# Tuning a minibinder against a Penicillium cullin neddylation protein

The target is the defective in cullin neddylation protein from Penicillium: MQAHAKLLRERIPQDPSLFRRVYRYAFPLSRMQGQRNLQFEIAAEQWRLFFTTDHGGVAWNTATTPWLDWWIEFLEERGKKPVNKDLWEQVEVFMRKSLEDEEMGWWSPDGAWPGALDDFVAWVQAKRGKESEMEVE

The starting design is a 65-residue minibinder: MSEAVLERLLDRHQARDPVPGWGPEEQAFRRRLLRIVYRYKARKARERGMHLSDAELERYLEAQN

A model of the two together, with the target as the first chain:
Amino acid sequence: MQAHAKLLRERIPQDPSLFRRVYRYAFPLSRMQGQRNLQFEIAAEQWRLFFTTDHGGVAWNTATTPWLDWWIEFLEERGKKPVNKDLWEQVEVFMRKSLEDEEMGWWSPDGAWPGALDDFVAWVQAKRGKESEMEVE
Amino acid sequence: MSEAVLERLLDRHQARDPVPGWGPEEQAFRRRLLRIVYRYKARKARERGMHLSDAELERYLEAQN
């Protein structure tokens, strides 16, 4: 095995359509035999791969909002539940929209997002409200 | 799990299940995904109390796909 050459070539393409194909492929690849959903542990490992730049992924943590860290923290607080296919796919959609407008002007409760992502929006808003209150001093 | 076992599993998985239409970069990244998956499955087997030799682990993981 040529680990040196393999490491240099193990980078995800930046093209959004190719990124989406690889990202969506990761779901069936990562399921345990006989399970419909991803276990939280492997979903988190894969999200850290796709949503950081170490291997060509997209940096979801930004200078203003640590989106990836907050998403993982939120899910841990929520009980580390298994991740179904719809949620897996919609997290990438959510990630891209959050990077386009971090104030989430594109989100509404009628937007047909998975419930976990609606809850995450409320969690982010509450977390930002608390930070704003602390800064008043 | 030894690196030799992991690399053999990866070689066989990619040979057995090629993804048509993917270029070299996507294929290389898929190998990184597979490495994460096989390490995770090996860890879960150990957590369940399965104390497998390298040869047994290789057979078990290959059956898990």
């Amino acid at each position: 095995m040529q680990a040196h050459a393999k490491l240099l070539r193990e980078r995800i393409p930046q093209d959004p359509s190719l990124f989406r194909r690889v990202y969506r492929y990761a779901f069936p690849l990562s399921r345990m035999q006989g399970q419909r959903n991803l276990q939280f542990e492997i979903a988190a490992e894969q999200w850290r791969l796709f949503f950081t730049t170490d291997h060509g992924g997209v940096a979801w943590n930004t200078a203003t909002t640590p989106w990836l860290d907050w998403w993982i923290e939120f899910l841990e607080e929520r009980g580390k539940k298994p991740v179904n296919k719809d949620l897996w796919e919609q997290v990438e959609v959510f990630m891209r929209k959050s990077l386009e407008d971090e104030e989430m002007g594109w989100w509404s409760p009628d937007g047909a997002w998975p419930g976990a992502l609606d809850d995450f929006v409320a969690w982010v808003q509450a977390k930002r409200g608390k930070e704003s209150e602390m800064e008043v001093e | 799990m030894s690196e030799a076992v992991l690399e053999r599993l990866l070689d066989r998985h990619q040979a057995r299940d090629p993804v048509p239409g993917w270029g070299p970069e996507e294929q290389a990244f898929r190998r990184r995904l597979l490495r994460i998956v096989y390490r995770y499955k090996a860890r879960k087997a150990r957590e369940r109390g399965m104390h497998l030799s390298d040869a047994e682990l290789e057979r078990y993981l290959e059956a898990q796909n």

The site has a hydrophobic middle, formed by target Val22, Tyr25, Leu29, Leu49 and Phe50, with acidic Glu10 at one end and Glu41 and Glu45 at the other. The binder lays its second helix across this surface, with further contacts from the preceding loop and from helix 3.

All structures and binding outcomes here come from a predictive model, and none has been measured. Each trial adds mutations to the current lead, the best design so far.

## What do Y40T and Q64I do?

Predicted affinity falls sharply. Binder Tyr40, in helix 2, rests against target Met32, Glu41 and Ile42, whereas the much smaller threonine only grazes target Glu45. In helix 3, isoleucine lacks the polar side chain of binder Gln64, though it meets target Met32 and forms a backbone hydrogen bond with Gln33. Losing the broad aromatic ring is a plausible cost.

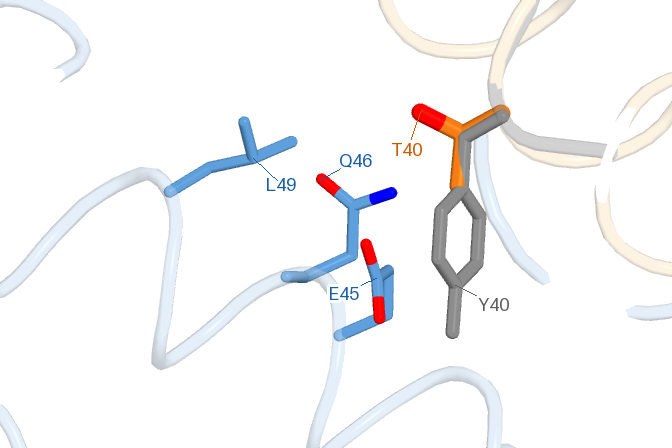
Y40T, with the old binder laid onto the new pose, showing the old side chain in gray, the new in orange and target Glu45, Gln46 and Leu49 in blue. Throughout, dashed lines are the polar contacts of just the one model drawn; some don't hold up in repeat predictions, and the text doesn't count them.

## How do E26K and F29K fare?

The calculation strongly disfavors them and cannot place the binder reliably. In the current lead's helix 2, Glu26 touches target Pro13, and Phe29 nestles among target Arg11, Ile12, Val22, Leu49 and Phe50. A charged lysine probably suits that largely oily pocket poorly.

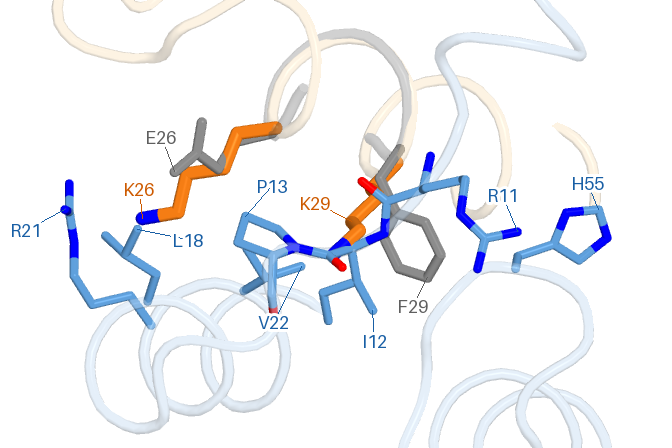
F29K and E26K, laid onto the earlier design's pose, near target Ile12, Pro13 and Val22.

## What happens with R30K and V37T?

The pair is predicted to be harmless, but brings no gain and is not kept. In helix 2, Lys30 gives up arginine's hydrogen bond to target Tyr25 while lying against that ring and Leu29. Binder Thr37 only brushes the surface where valine packed against target Leu29 and Ser30. The lost hydrogen bond appears dispensable.

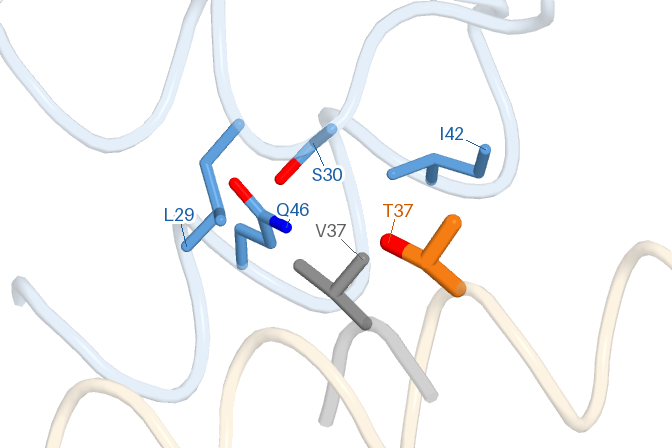
V37T beside target Leu29, Ser30, Ile42 and Gln46.

## What comes of F29Y and Y40R?

By the model, this variant is far less likely to bind, and its position is uncertain. Tyrosine adds a hydroxyl to binder Phe29's mostly nonpolar surroundings, while a flexible, charged arginine replaces the ring covering target Met32 and Ile42. Either could upset the packing.

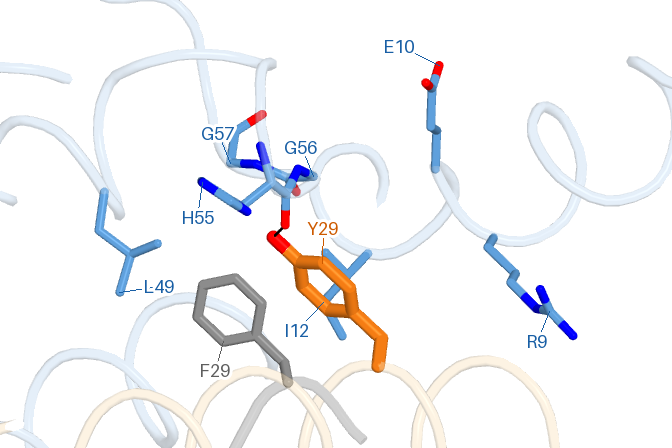
F29Y among target Ile12, Leu49 and His55.

## Where do V37F and Y40V take the design?

Predicted affinity drops steeply, and no dependable complex emerges. The mutations swap large and small side chains along helix 2. Phenylalanine may crowd target Leu29 and Ser30, where binder Val37 sits, and valine may be too short to cover target Met32 and Ile42.

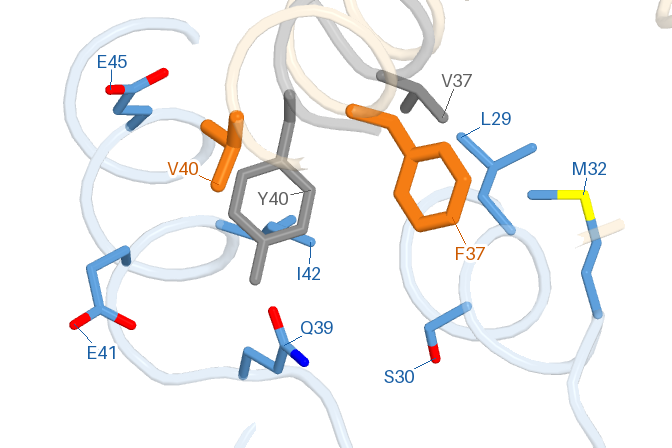
Y40V and V37F with target Leu29, Ser30, Met32 and Ile42.

## What is the effect of R32Y and R35N?

They are predicted to be harmful. Both helix 2 arginines form salt bridges with target Glu10, and binder Arg32 also hydrogen-bonds to target His55. The new tyrosine leans on target His4 and Leu49, while the asparagine finds no lasting partner. Removing positive charge beside the glutamate likely contributes.

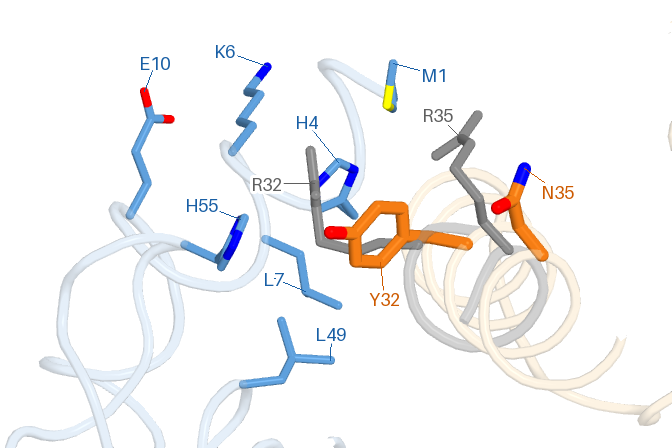
R32Y and R35N near target His4, Glu10, Leu49 and His55.

## How does the model respond to E7D and K44G?

It strongly disfavors the pair and settles on no clear placement. Binder Glu7, in helix 1, has no stable target contact, but Lys44 in helix 2 pairs with target Glu41. Glycine cannot make that salt bridge, and its flexibility may also loosen the helix.

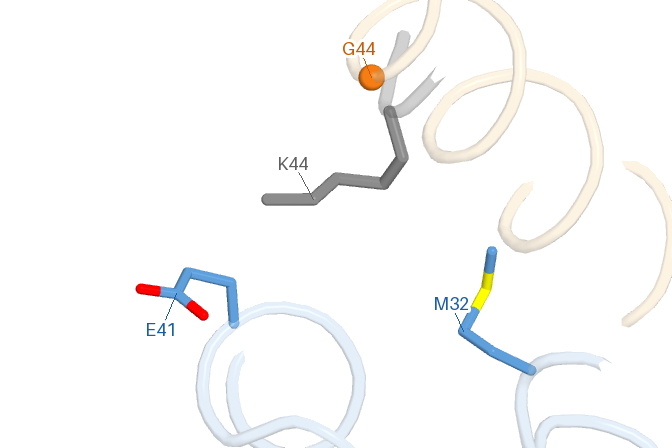
K44G beside target Met32 and Glu41.

## What about R35Y and Y40I?

Predicted affinity falls. Binder Tyr35 loses arginine's salt bridge to target Glu10, and binder Ile40 reaches target Ile42 and Glu45 but misses Met32. Hydrogen bonds to target Arg31 and Gln33 also disappear. A new salt bridge from binder Arg39 to target Glu45 apparently cannot compensate.

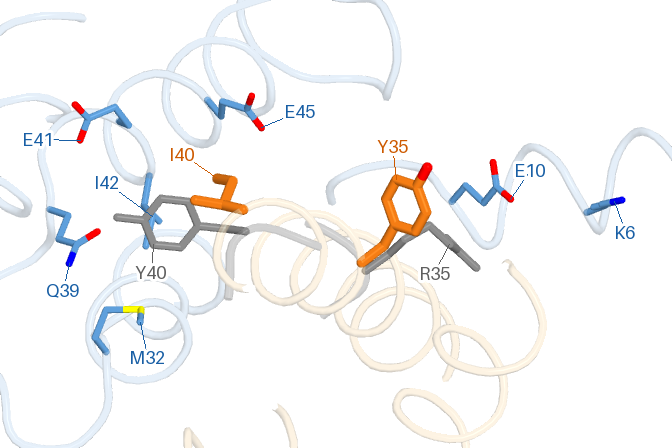
Y40I and R35Y with target Glu10, Met32, Ile42 and Glu45.

## How do I36Y and V37T play out?

The design becomes less likely to bind, by the model. In helix 2, Ile36 only skims the target, whereas tyrosine packs against target Leu49. Binder Thr37 keeps contact with target Leu29 and hydrogen-bonds to Gln46. These look like reasonable contacts, and they do not explain the decline.

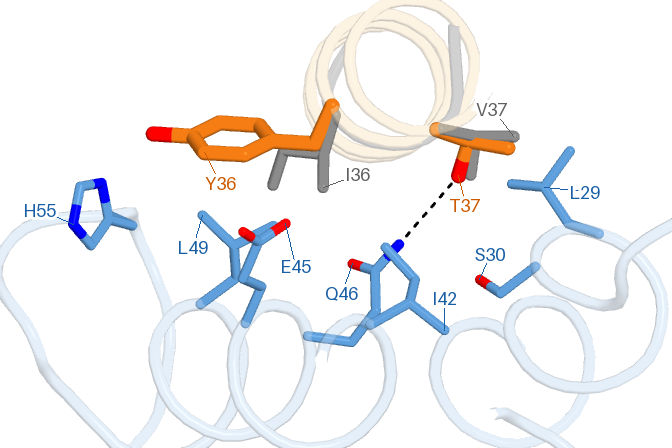
V37T and I36Y near target Leu29, Gln46 and Leu49.

## What follows from L33F and K41P?

The pair is predicted to be very harmful, leaving no trustworthy bound structure. Binder Leu33 fits among target Leu29, Leu49 and Phe50, where phenylalanine may be too bulky. Binder Lys41 hydrogen-bonds to the backbone of target Arg31 and touches Met32. Proline cannot donate that bond and is liable to kink helix 2.

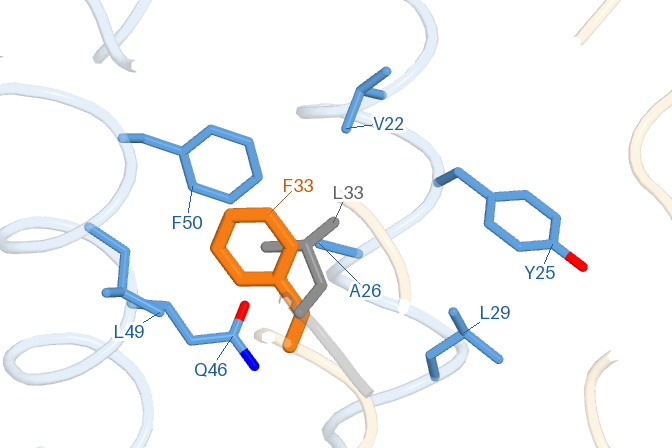
L33F among target Leu29, Gln46, Leu49 and Phe50.

## What do F29M and Y40L do?

Predicted affinity falls a long way, and the binder's placement becomes unreliable. Both replacements are hydrophobic, but neither has an aromatic ring. Oiliness alone therefore seems insufficient at one or both positions, perhaps because flat rings better fit the surfaces around target Phe50 and Ile42.

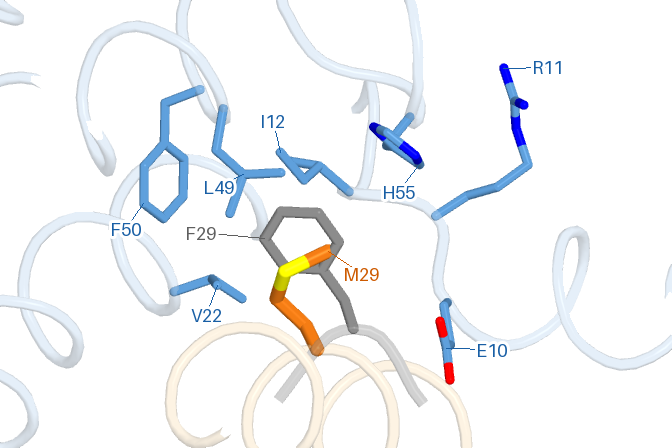
F29M with target Ile12, Val22, Leu49 and Phe50.

## How do R30L and L33S fare?

Predicted affinity rises sharply, and this variant becomes the current lead. Binder Leu30 still packs against target Tyr25, without arginine's hydrogen bond. Binder Ser33 trades leucine's hydrophobic packing for side-chain and backbone hydrogen bonds to target Gln46. Earlier in helix 2, Glu25 gains contact with target Arg11 and Ile12, bonding to the latter's backbone.

A small polar residue may satisfy target Gln46 and let the helix settle differently, but the trial cannot divide the credit between the mutations.

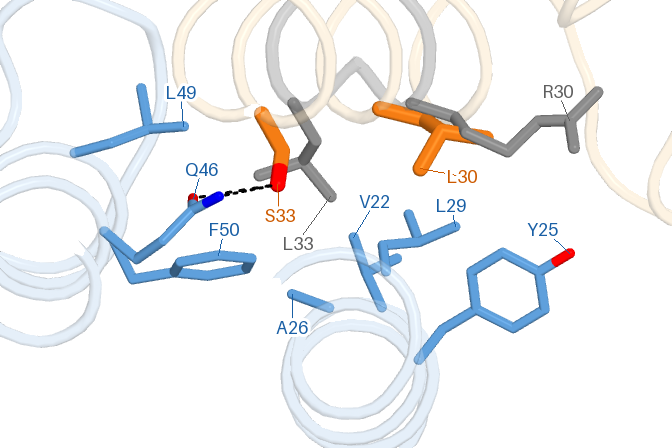
L33S and R30L near target Tyr25, Leu29, Gln46 and Phe50.

## What happens with E26Q and V37Y?

The calculation disfavors them relative to the new lead. There, binder Glu26 forms a salt bridge with target Arg11, which neutral glutamine exchanges for a hydrogen bond to the backbone of target Glu10. Binder Tyr37 retains valine's contacts with target Leu29 and Ser30 and adds Ile42. The lost charge or the extra bulk could be responsible.

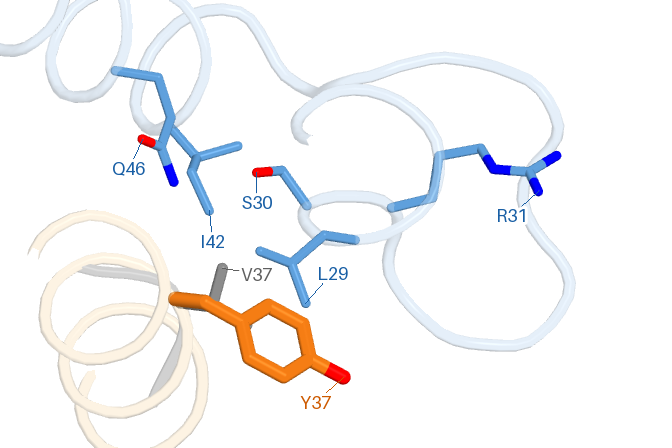
V37Y beside target Leu29, Ser30 and Ile42.

## What comes of W22L and R48L?

Predicted affinity holds about level, so the current lead stays. In the binder's loop, Trp22 spans target Arg21, Val22 and Tyr25, while leucine reaches only Val22. A new backbone hydrogen bond from binder Pro20 to target Arg21 may offset this. Binder Arg48, in helix 2, hardly meets target Met32, so little seems lost when leucine makes no stable contact.

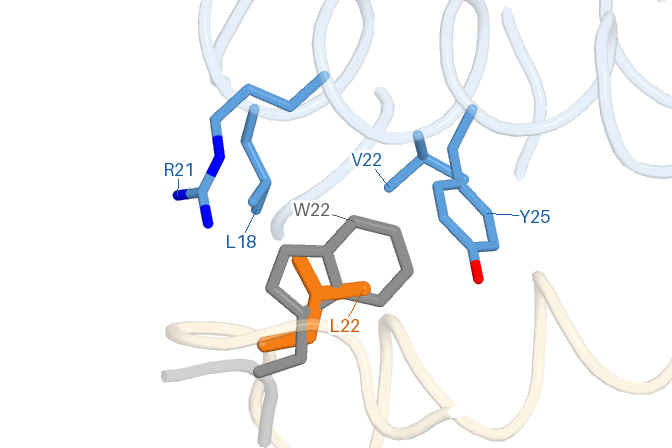
W22L with target Leu18, Arg21, Val22 and Tyr25.

## What is the effect of P20S and K44V?

They are predicted to be helpful, and both join the current lead. Binder loop position 20 has no lasting target contact as proline or serine. Binder Lys44 has by now lost its salt bridge and simply rests on target Met32, as valine does too.

The visible changes lie elsewhere. Binder His13 and Pro18 gather against target Tyr25, with His13 replacing binder Asp17 as its hydrogen-bond partner, while binder Phe29 leaves target Val22. Removing a rigid proline may let the loop rearrange, though neither mutation is tested alone.

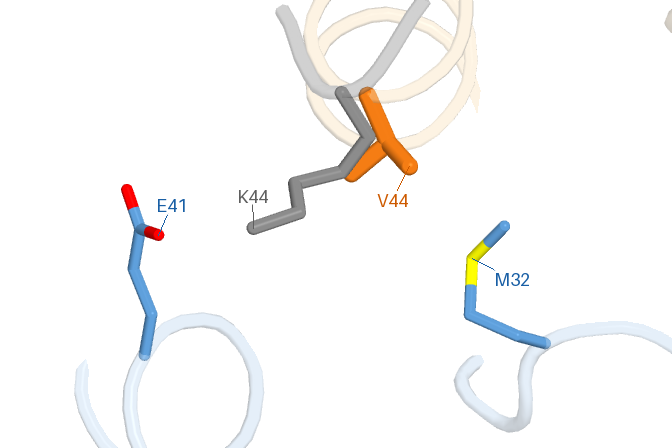
K44V beside target Met32 and Glu41.

## Where do E25R and L34T take the design?

It becomes less likely to bind, by the model. Binder Glu25 lies along target Leu8 through Ile12 and hydrogen-bonds to the backbone of Glu10, Arg11 and Ile12. Arginine holds none of these contacts, probably because it cannot accept hydrogen bonds as a carboxylate does. Farther along helix 2, Thr34 scarcely reaches target Leu29, which leucine packed against.

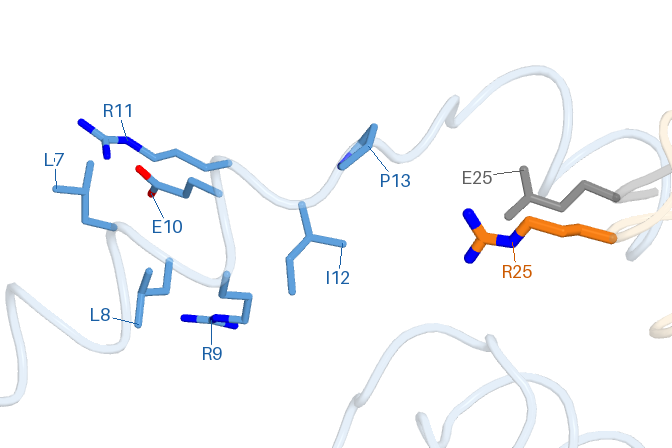
E25R alongside target Leu7 through Pro13.

## What about W22F and F29I?

Predicted affinity falls. Binder Phe22 keeps the same partners as tryptophan. Binder Ile29 retains target Leu49 and Phe50 and picks up Ile12, but loses the ring's reach to His55, Gly56 and Gly57. Binder His13 and Pro18 also leave target Tyr25, so the cost may be spread across both regions.

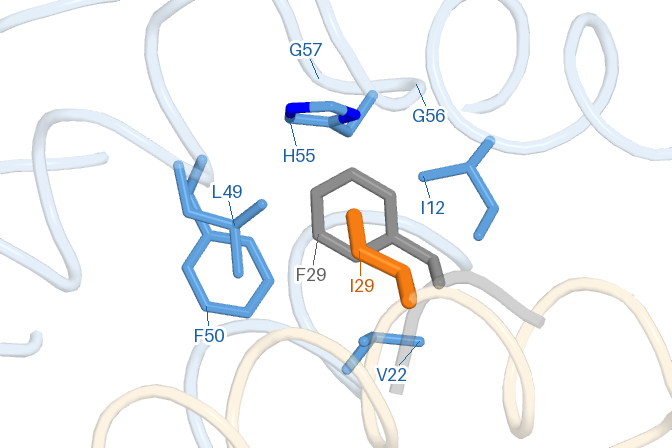
F29I among target Ile12, Leu49, Phe50 and His55.

## How do F29E and Y40D play out?

The calculation heavily disfavors them and yields no convincing complex. Glutamate puts a charge where binder Phe29 meets target Leu49 and Phe50. Aspartate replaces binder Tyr40 beside target Glu41. Lost packing, buried charge and repulsion probably all contribute.

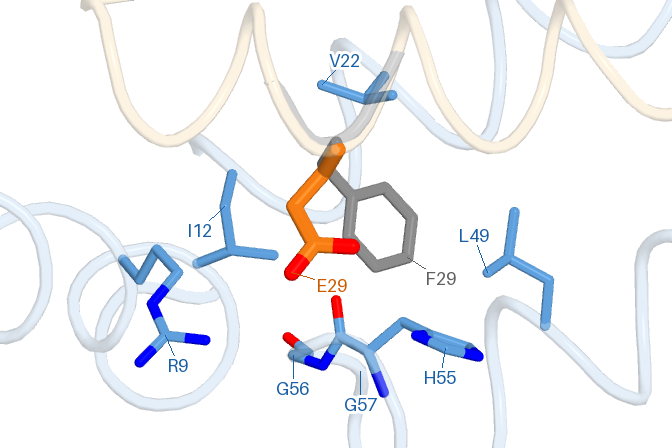
F29E, laid onto the earlier design's pose, near target Ile12, Leu49 and His55.

## The resulting design

The best design overall carries P20S, R30L, L33S and K44V: MSEAVLERLLDRHQARDPVSGWGPEEQAFLRRSLRIVYRYKARVARERGMHLSDAELERYLEAQN

Its predicted affinity is far above that of the starting design, and its interface is modelled with confidence.

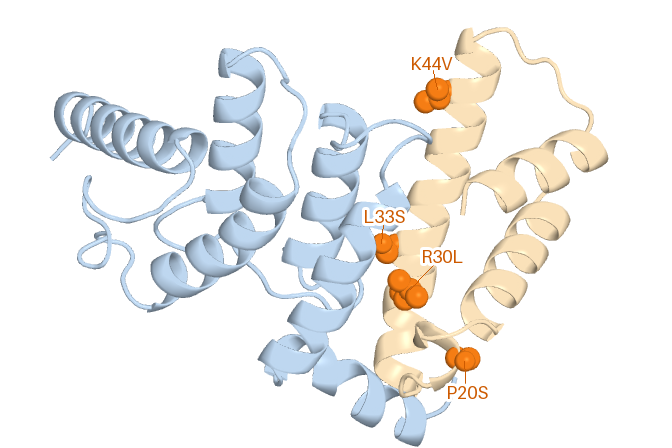
The whole final complex, with the target in pale blue, the binder in pale orange and the P20S, R30L, L33S and K44V side chains as orange spheres.

## What this target wants from a binder

The predictions favor a helix anchored by binder Phe29, against target Leu49, Phe50 and the His55 loop, and binder Tyr40, against target Met32, Glu41 and Ile42. Every variant replacing either ring is disfavored, although mutations always come in pairs, so individual roles remain inferences.

Between these anchors, the model prefers a hydrophobic binder Leu30 on target Tyr25 together with a small, polar binder Ser33 facing target Gln46. At the edges, it favors keeping binder Glu25 to accept bonds from the target backbone, Glu26 near the target's arginines, and Arg32 by target His55. Binder Arg43, never varied, pairs with target Glu41 and Glu45.

There is some latitude elsewhere in the binder. Position 22 tolerates leucine in one pairing, and valine at 44 is favored alongside serine at 20. The predictions argue against charge at either aromatic anchor, large rings at binder positions 33, 36 and 37, and proline or glycine within the contact helix.